# Reading a nanobody interface on a sigma factor

The target is the RNA polymerase sigma-B factor from Glycomyces, possibly one domain of it.

Target sequence, numbered straight along the chain: MLVQHLPVPSTPTRADEFTPLLAQLQGLADGDPRAGLVREEVVIAAVPLLHHIAYRFTGRGLPQDQLLEIAAAALNAAVDRFTQARSGDFLAYAVPRIADELRRRCHTES

Starting nanobody, numbered the same way and serving as the first reference: QVQLVESGGGLVQPGGSLRLSCVASGFISSSTIMNWFRQAPGKEREFVAGVYRAVPGTYYADSVKGRFTVSRDDAKNTVYLQMNSLKPEDTGVYYCKRFNFVTLRSLWGQGTQVTVSS

In silico complex, binder last:
Amino acid sequence: MLVQHLPVPSTPTRADEFTPLLAQLQGLADGDPRAGLVREEVVIAAVPLLHHIAYRFTGRGLPQDQLLEIAAAALNAAVDRFTQARSGDFLAYAVPRIADELRRRCHTES
Amino acid sequence: QVQLVESGGGLVQPGGSLRLSCVASGFISSSTIMNWFRQAPGKEREFVAGVYRAVPGTYYADSVKGRFTVSRDDAKNTVYLQMNSLKPEDTGVYYCKRFNFVTLRSLWGQGTQVTVSS
Repeated sequence: MLVQHLPVPSTPTRADEFTPLLAQLQGLADGDPRAGLVREEVVIAAVPLLHHIAYRFTGRGLPQDQLLEIAAAALNAAVDRFTQARSGDFLAYAVPRIADELRRRCHTES
Repeated sequence: QVQLVESGGGLVQPGGSLRLSCVASGFISSSTIMNWFRQAPGKEREFVAGVYRAVPGTYYADSVKGRFTVSRDDAKNTVYLQMNSLKPEDTGVYYCKRFNFVTLRSLWGQGTQVTVSS
């Protein structure tokens, strides 16, 4: 049985890490080969956050590797939606949506 | 295409050590995490340790912290799991898993048996 208090990630994730990267993505045309590289940088910066969020759903019927994969998919969807129609604080936009998708998947698959 | 091959398992006495290797046949991008899982007979597969290219780089299950160390050699496309102070409850099949956070693709190795018994 897992403890209700989960450890905080050891690496901080800061909103200022994402602003220039998302701006770069927003400035690239569809199909630009540079988009993949910039997206990779966004995803790498978010990995500690994905671990932190997914860890809070441990013990709710899904294995930890599946929780992390769901969080990653939700992050990628949030990046797509954010770069198409938004500006501002990416983490404030993305974190609730990642958590909601994890909650939804734990409810329907547990 | 890309394959993962684990090796280094075996029979060892309690308190002993083993070093597992997971070799990937193909390019491993920086958006990849490499995880070790284990499965004991009659139990669910459980996370053991993981390593990815981003800092801080490594993660461990509480049951193995301080005893196991995960590392990587990017030039050889290989991930290692150094297992020290082994206990009978560490017995199981150890699997290497690769997951790419951008493409969302995953791949499992076939597993290597670790048996800790007197």

Every structure and outcome below is computed, and no experiment has yet tested any of them.

## 1. S29W/S31N

Take two neighbours in the binder's first loop, CDR1, and mutate S29 to tryptophan and S31 to asparagine. Would you rate S29W/S31N as positive, negative or null for affinity?

Result: Negative, most likely; the mutant is predicted to be worse, and the starting design stays the reference. In the reference, S31 hydrogen-bonds to target E40 through both its backbone and its side chain. N31 merely sits near E40, and W29 finds no steady partner. The nanobody also shifts, and binder F101 loses target V47, L50 and L68, while F47 gains H51 and Y59 gains P48. The lost contacts plausibly outweigh the new ones, but the two mutations can't be separated.

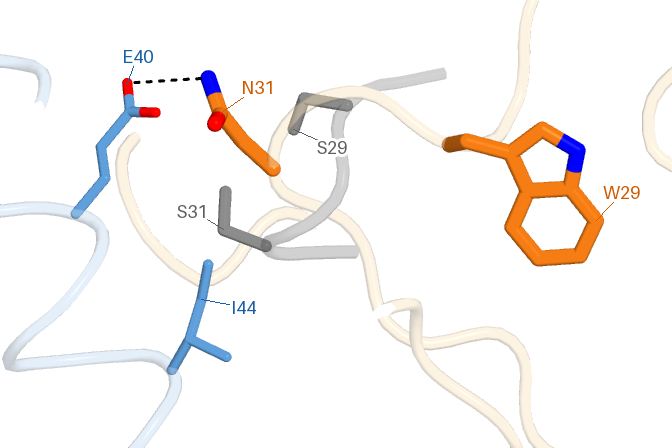
S29W and S31N in the binder, drawn with target E40 and I44; old side chains are gray, new ones orange and target residues blue. Dashes in these pictures mark polar contacts in a single prediction; a bond that most other predictions lack is treated as absent in the text.

## 2. G57L/F101Y

Now give CDR2 a side chain where it has none, with G57L, and add a hydroxyl to an aromatic ring in CDR3, with F101Y. Evaluate the pair: better binder, worse binder or equivalent?

Result: Better binder, and by a large margin in the prediction; this mutant becomes the reference. L57 now reaches target V8 and H51. Y101 keeps its backbone hydrogen bond to N76 and its contact with V43 and V47, gains I44, and gives up L50, L68 and A72. As the nanobody resettles, F47 meets D65 and Y59 meets Q64 and L68, though K97 loses its salt bridge with D65. The wider contact from CDR2 and the framework may explain the gain, but nothing here says which mutation earns it.

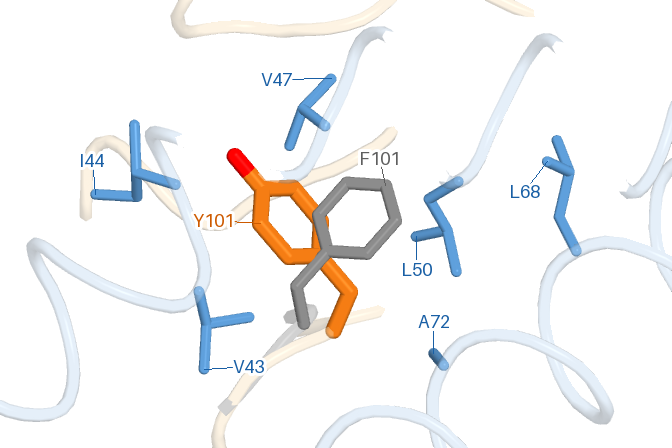
F101Y in the binder, with target V43, I44, V47, L50, L68 and A72.

## 3. S30R/Y52H

The next pair puts a positive charge in CDR1, S30R, and trades a large ring for a smaller one in CDR2, Y52H. In the computational model, does S30R/Y52H tighten or loosen the complex with the target?

Result: It tightens the predicted complex, a plain improvement, and the mutant becomes the reference. S30 only sits near target E40 and I44, whereas R30 forms a salt bridge with E41 and rests against I44. H52 keeps what Y52 had: contact with V47 and H51, and a hydrogen bond to H51. Arginine's positive charge likely suits this acidic stretch of the target, though the two mutations arrive together.

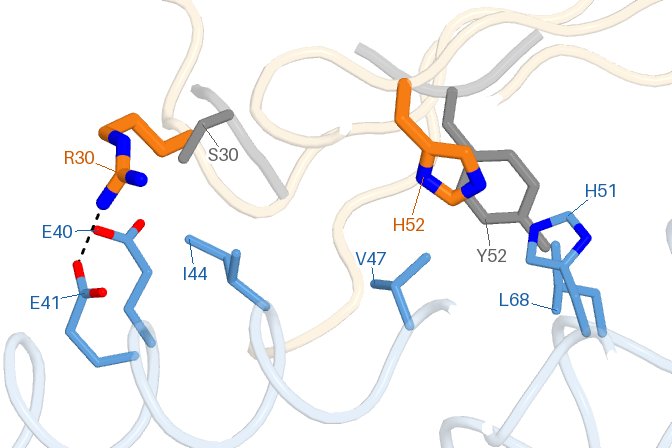
S30R and Y52H in the binder, with target E40, E41, I44, V47, H51 and L68.

## 4. R30K/K97H

Here both mutations touch positively charged residues: R30K in CDR1 and K97H in CDR3. Does the pair undermine what the reference already does well against the target?

Result: Yes, it is predicted to undermine it; the mutant is worse, and the reference stands. R30 loses its salt bridge with target E41, as K30 only hovers near E40 and I44. K97 loses its salt bridge with E69, as H97 lies close to D65 without a firm contact. The nanobody shifts too, and Y101 gains a hydrogen bond to H51 that doesn't rescue the prediction. Losing both charged links at once is the likely cost, since histidine is often uncharged near neutral pH.

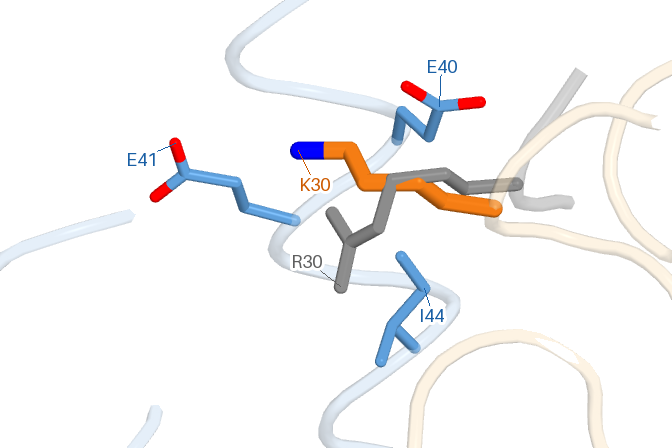
R30K in the binder, with target E40, E41 and I44.

## 5. S31T/Y59L

Consider S31T, which adds a methyl group in CDR1, and Y59L, which removes an aromatic ring at the edge of CDR2. Would this mutant outcompete the reference for the target?

Result: Plausibly not; the two are predicted to be evenly matched, and the reference is kept. S31 hydrogen-bonds to target E40. T31 loses that bond but touches V43 and I44 as well as E40. L59 holds on to H51 and L68 and lets go of Q64. New nonpolar contact at position 31 may make up for the lost polar ones.

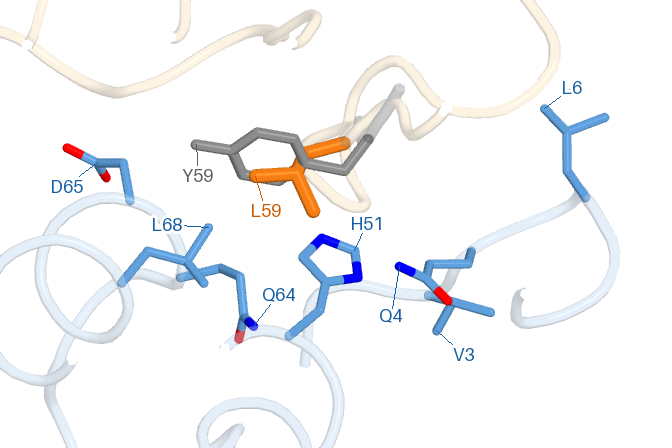
Y59L in the binder, with target V3, Q4, L6, H51, Q64, D65 and L68.

## 6. V55A/V102T

Two valines are changed: V55A in CDR2 shortens one, and V102T in CDR3 makes the other more polar. Should I be worried that this wrecks binding?

Result: Yes, binding is predicted to worsen, and the reference stays. V55 sits against target V47, and A55 reaches nothing. V102 lies against R39, E40 and V43, while T102 is only in their neighbourhood. Nearby, H52 loses H51 and L57 loses P48. Alanine's smaller side chain plausibly gives up useful contact at position 55, but the share owed to each mutation is unknown.

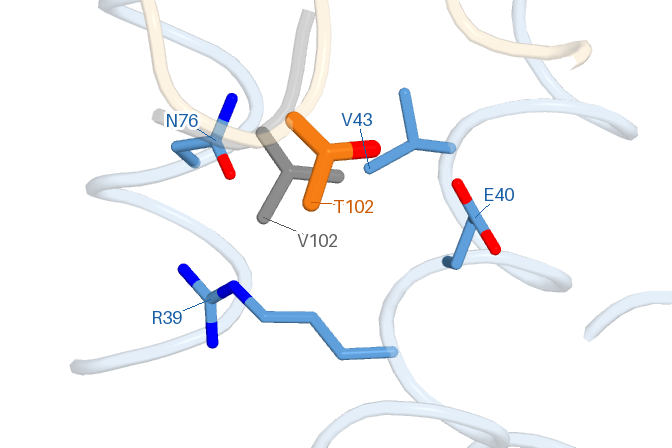
V102T in the binder, with target R39, E40, V43 and N76.

## 7. I33V/Y101L

Back to position 101 in CDR3, where tyrosine becomes leucine, alongside a slight trim in CDR1, I33V. Rate I33V/Y101L as positive, negative or null for affinity.

Result: Positive, most likely; the mutant is predicted to be better and becomes the reference. L101 keeps the backbone hydrogen bond to target N76 and its contact with V43 and A72, gains L68, and drops V47 and L50. V33 also meets L68, which I33 did not. There are losses, as L57 leaves P48 and F99 leaves A72. A nonpolar leucine likely suits the nonpolar surface under position 101, though V33 may share the credit.

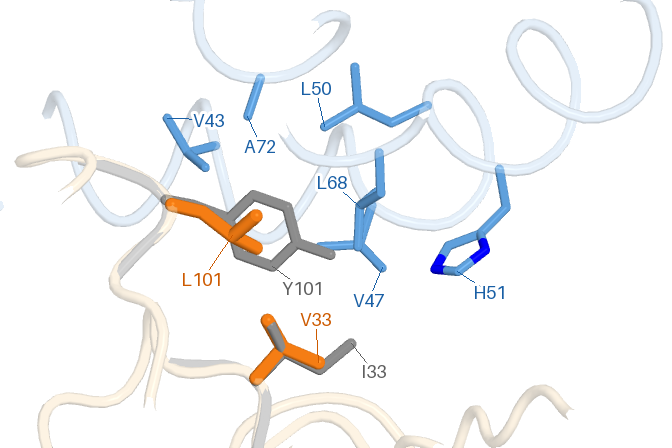
I33V and Y101L in the binder, with target V43, V47, L50, H51, L68 and A72.

## 8. T32S/L57G

Suppose CDR2 goes back to glycine, L57G, while T32S trims a CDR1 residue that has no steady contact. Evaluate the mutant: better binder, worse binder or equivalent?

Result: Equivalent, by prediction, so the reference is kept. L57 lies against target H51; G57 gives that up and only comes near L6. S32 is as idle as T32. The contact at position 57 seems to add little in this setting, and the contacts alone don't show why.

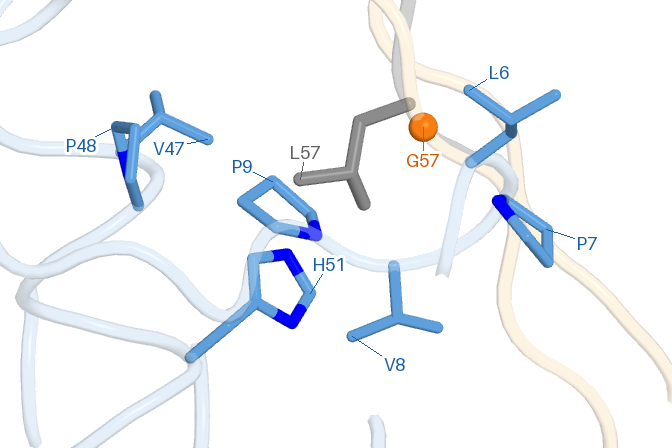
L57G in the binder, with target L6, P7, V8, P9, V47, P48 and H51.

## 9. R30K/V102A

R30K returns, this time with V102A in CDR3 and with K97 untouched. In the computational model, does this pair tighten or loosen the complex?

Result: Neither; the modelled complex holds about as well as before, and the reference remains. K30 loses the salt bridge with target E41, yet it still touches I44 and its backbone hydrogen-bonds to E40. A102 keeps V43 but gives up R39 and E40. Lysine keeps the positive charge, which may be part of why the change is tolerated.

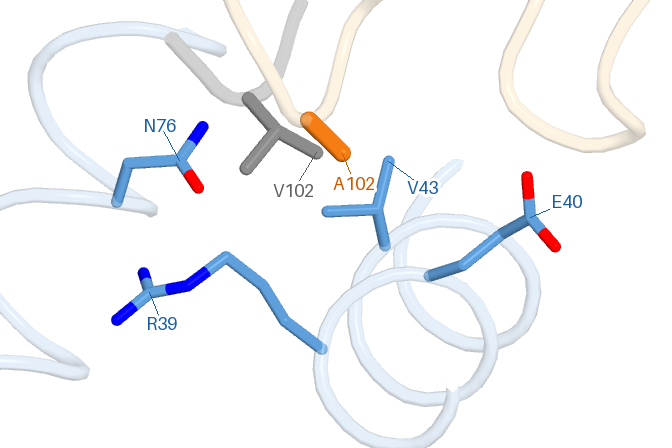
V102A in the binder, with target R39, E40, V43 and N76.

## 10. S29D/L104F

S29D places a negative charge in CDR1, and L104F puts a larger, aromatic side chain in CDR3. Does the pair undermine what the reference already does well?

Result: No, it is predicted to keep pace, and the reference is unchanged. D29 ends up close to target E40, which carries the same charge. F104 keeps A72 and A73 and adds E69. An unfavourable charge and some extra contact may cancel, but that is only a guess.

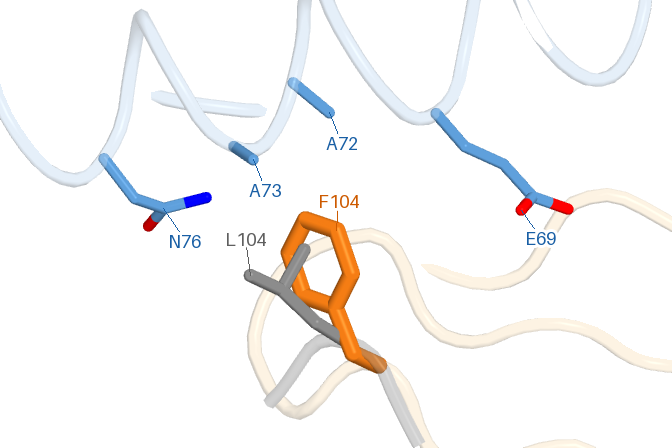
L104F in the binder, with target E69, A72, A73 and N76.

## 11. S29R/S31A

Reverse the charge at that CDR1 position with S29R, and strip the hydroxyl from its neighbour with S31A. Would this mutant outcompete the reference?

Result: Plausibly not; they look evenly matched in the prediction, and the reference stays. R29 forms a salt bridge with target E40. A31 loses the side-chain hydrogen bond to E40 but keeps the backbone one, and also touches I44. The new charge pair may simply replace what the serine side chain supplied.

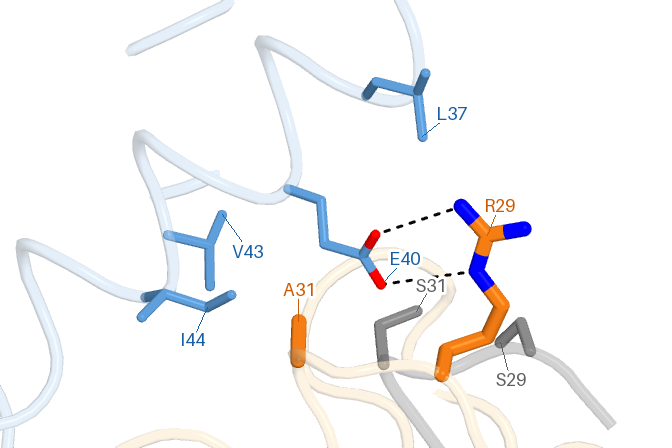
S29R and S31A in the binder, with target L37, E40, V43 and I44.

## 12. K97Y/V102K

In CDR3, K97Y removes a positive charge and V102K adds one. Should I be worried about binding?

Result: No, the mutant is predicted to leave binding about where it was, and the reference is kept. Y97 swaps the salt bridge with target E69 for a hydrogen bond to the same residue. K102 still lies against R39, E40 and V43, and its side chain hydrogen-bonds to the backbone of G36. A polar link to E69 may be enough here, even without the charge.

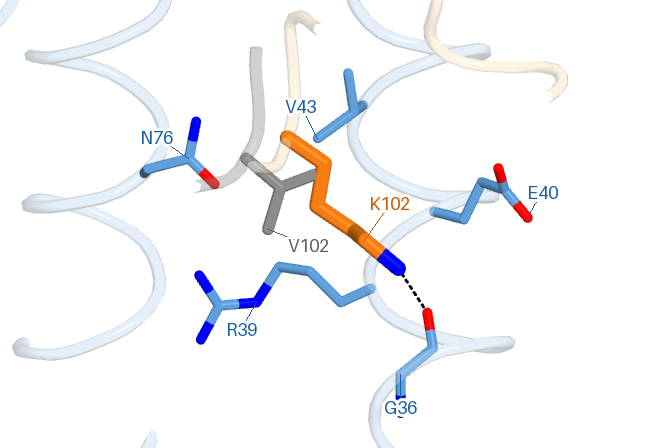
V102K in the binder, with target G36, R39, E40, V43 and N76.

## 13. S29M/V55I

Both mutations enlarge a side chain: S29M in CDR1 and V55I in CDR2. Positive, negative or null for affinity?

Result: Null, most likely, so the reference stands. M29 comes no closer to a firm contact with target E40 than S29 does. I55 keeps V47 and adds P48. That extra nonpolar contact seems too small to change the prediction.

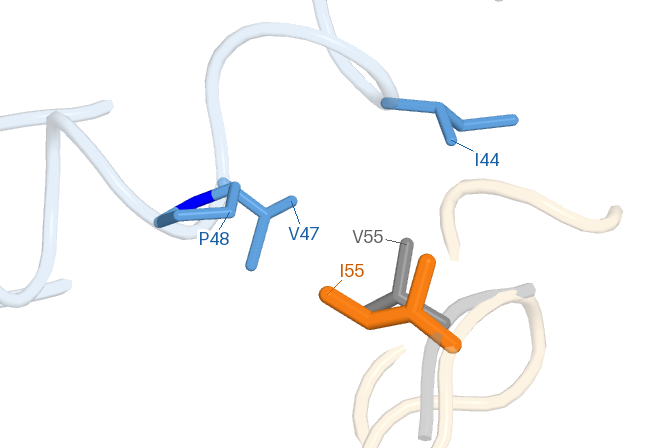
V55I in the binder, with target I44, V47 and P48.

## 14. K97R/L101T

K97R keeps the charge in CDR3, while L101T replaces a nonpolar side chain with a smaller, more polar one. Better binder, worse binder or equivalent?

Result: Worse binder, and far worse in the prediction; the reference is kept. The model no longer settles on a trustworthy placement, so no new contacts can be read. What is at stake is clear: K97's salt bridge with target E69, and L101's contact with V43, L68 and A72. Threonine's polarity is a plausible weak point, but the pair is never split.

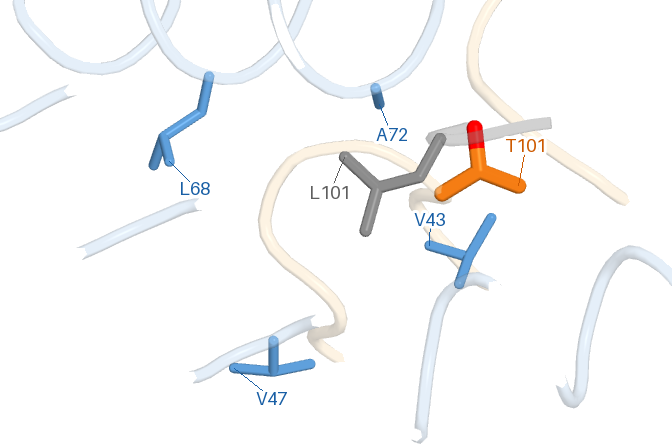
L101T in the binder, with target V43, V47, L68 and A72.

## 15. A54G/N100D

A54G removes a small side chain from CDR2, and N100D adds a negative charge in CDR3. Does the pair tighten or loosen the modelled complex?

Result: Neither; the prediction is about the same, and the reference remains. A54 touches target I44, and G54 only comes near it. Position 100 has no steady contact before or after. S31 loses its side-chain contacts with E40, yet the contacts don't explain why this costs so little.

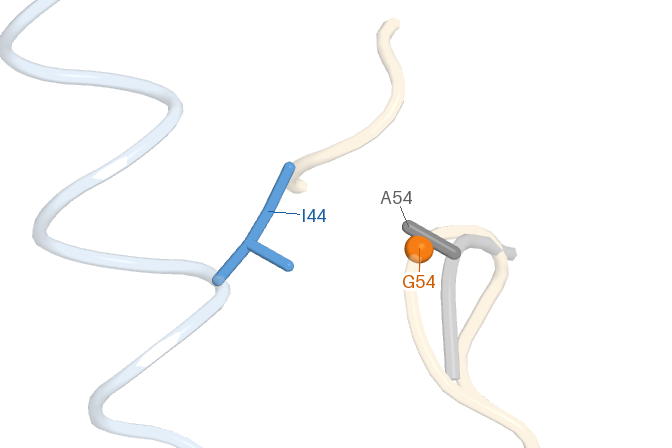
A54G in the binder, with target I44.

## 16. T32S/R105D

Last, T32S comes back in CDR1, joined by R105D, a charge reversal in CDR3. Does the pair undermine what the reference does well?

Result: No, it is predicted to keep pace without surpassing the reference. Neither position has a steady target contact, before or after. With no partner nearby, even a reversed charge has little to act on.

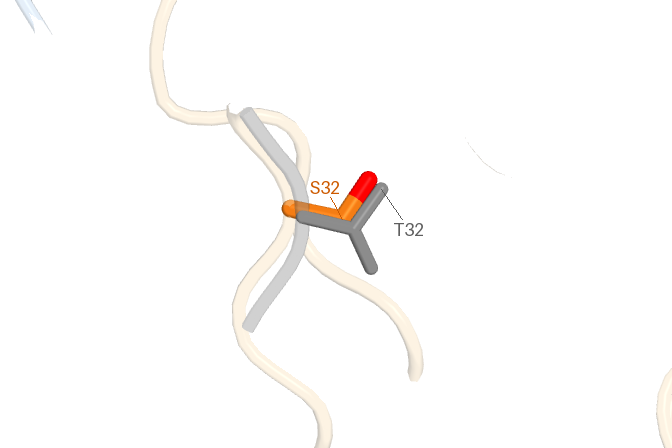
T32S in the binder, where no target residue is close enough to be drawn.

## The overall best

The best design is the I33V/Y101L mutant, which also carries S30R, Y52H and G57L. It is predicted to be far better than the starting nanobody.

Final nanobody sequence: QVQLVESGGGLVQPGGSLRLSCVASGFISRSTVMNWFRQAPGKEREFVAGVHRAVPLTYYADSVKGRFTVSRDDAKNTVYLQMNSLKPEDTGVYYCKRFNLVTLRSLWGQGTQVTVSS

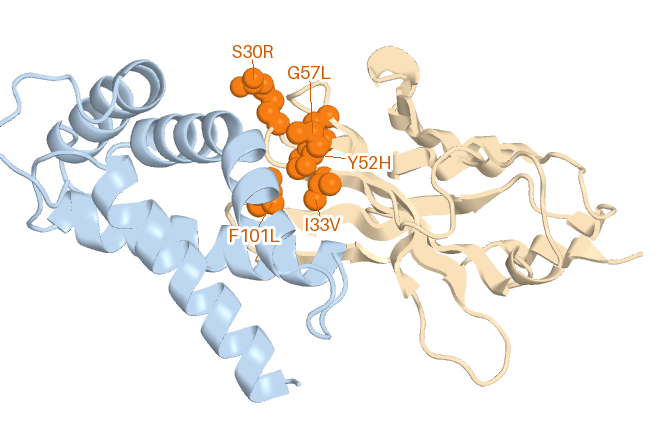
The whole final complex, with the target pale blue, the binder pale orange and the side chains that differ from the start shown as orange spheres.

## What this target wants from a binder

The predictions favor a nonpolar centre with charged or polar links around it. Position 101 meets target V43, L68 and A72, and leucine does best there; avoid threonine, with the caution that it was tried only alongside K97R. Position 104 meets A72 and A73, and takes leucine or phenylalanine. At 55, valine or isoleucine suits V47, while alanine appears only in a worse pair.

The target's acidic residues favor a positive charge at position 30, near E40 and E41, and a charged or hydrogen-bonding side chain at 97, facing E69. Avoid weakening both together. At 31, serine, threonine and alanine all hold up, while asparagine appears only in a worse pair.

Other positions are forgiving. Leucine and glycine at 57 look equivalent in the later design, 102 accepts alanine or lysine, and changes at 29 bring no predicted gain. Positions 32, 100 and 105 have no steady contact, so mutations there are unlikely to help much.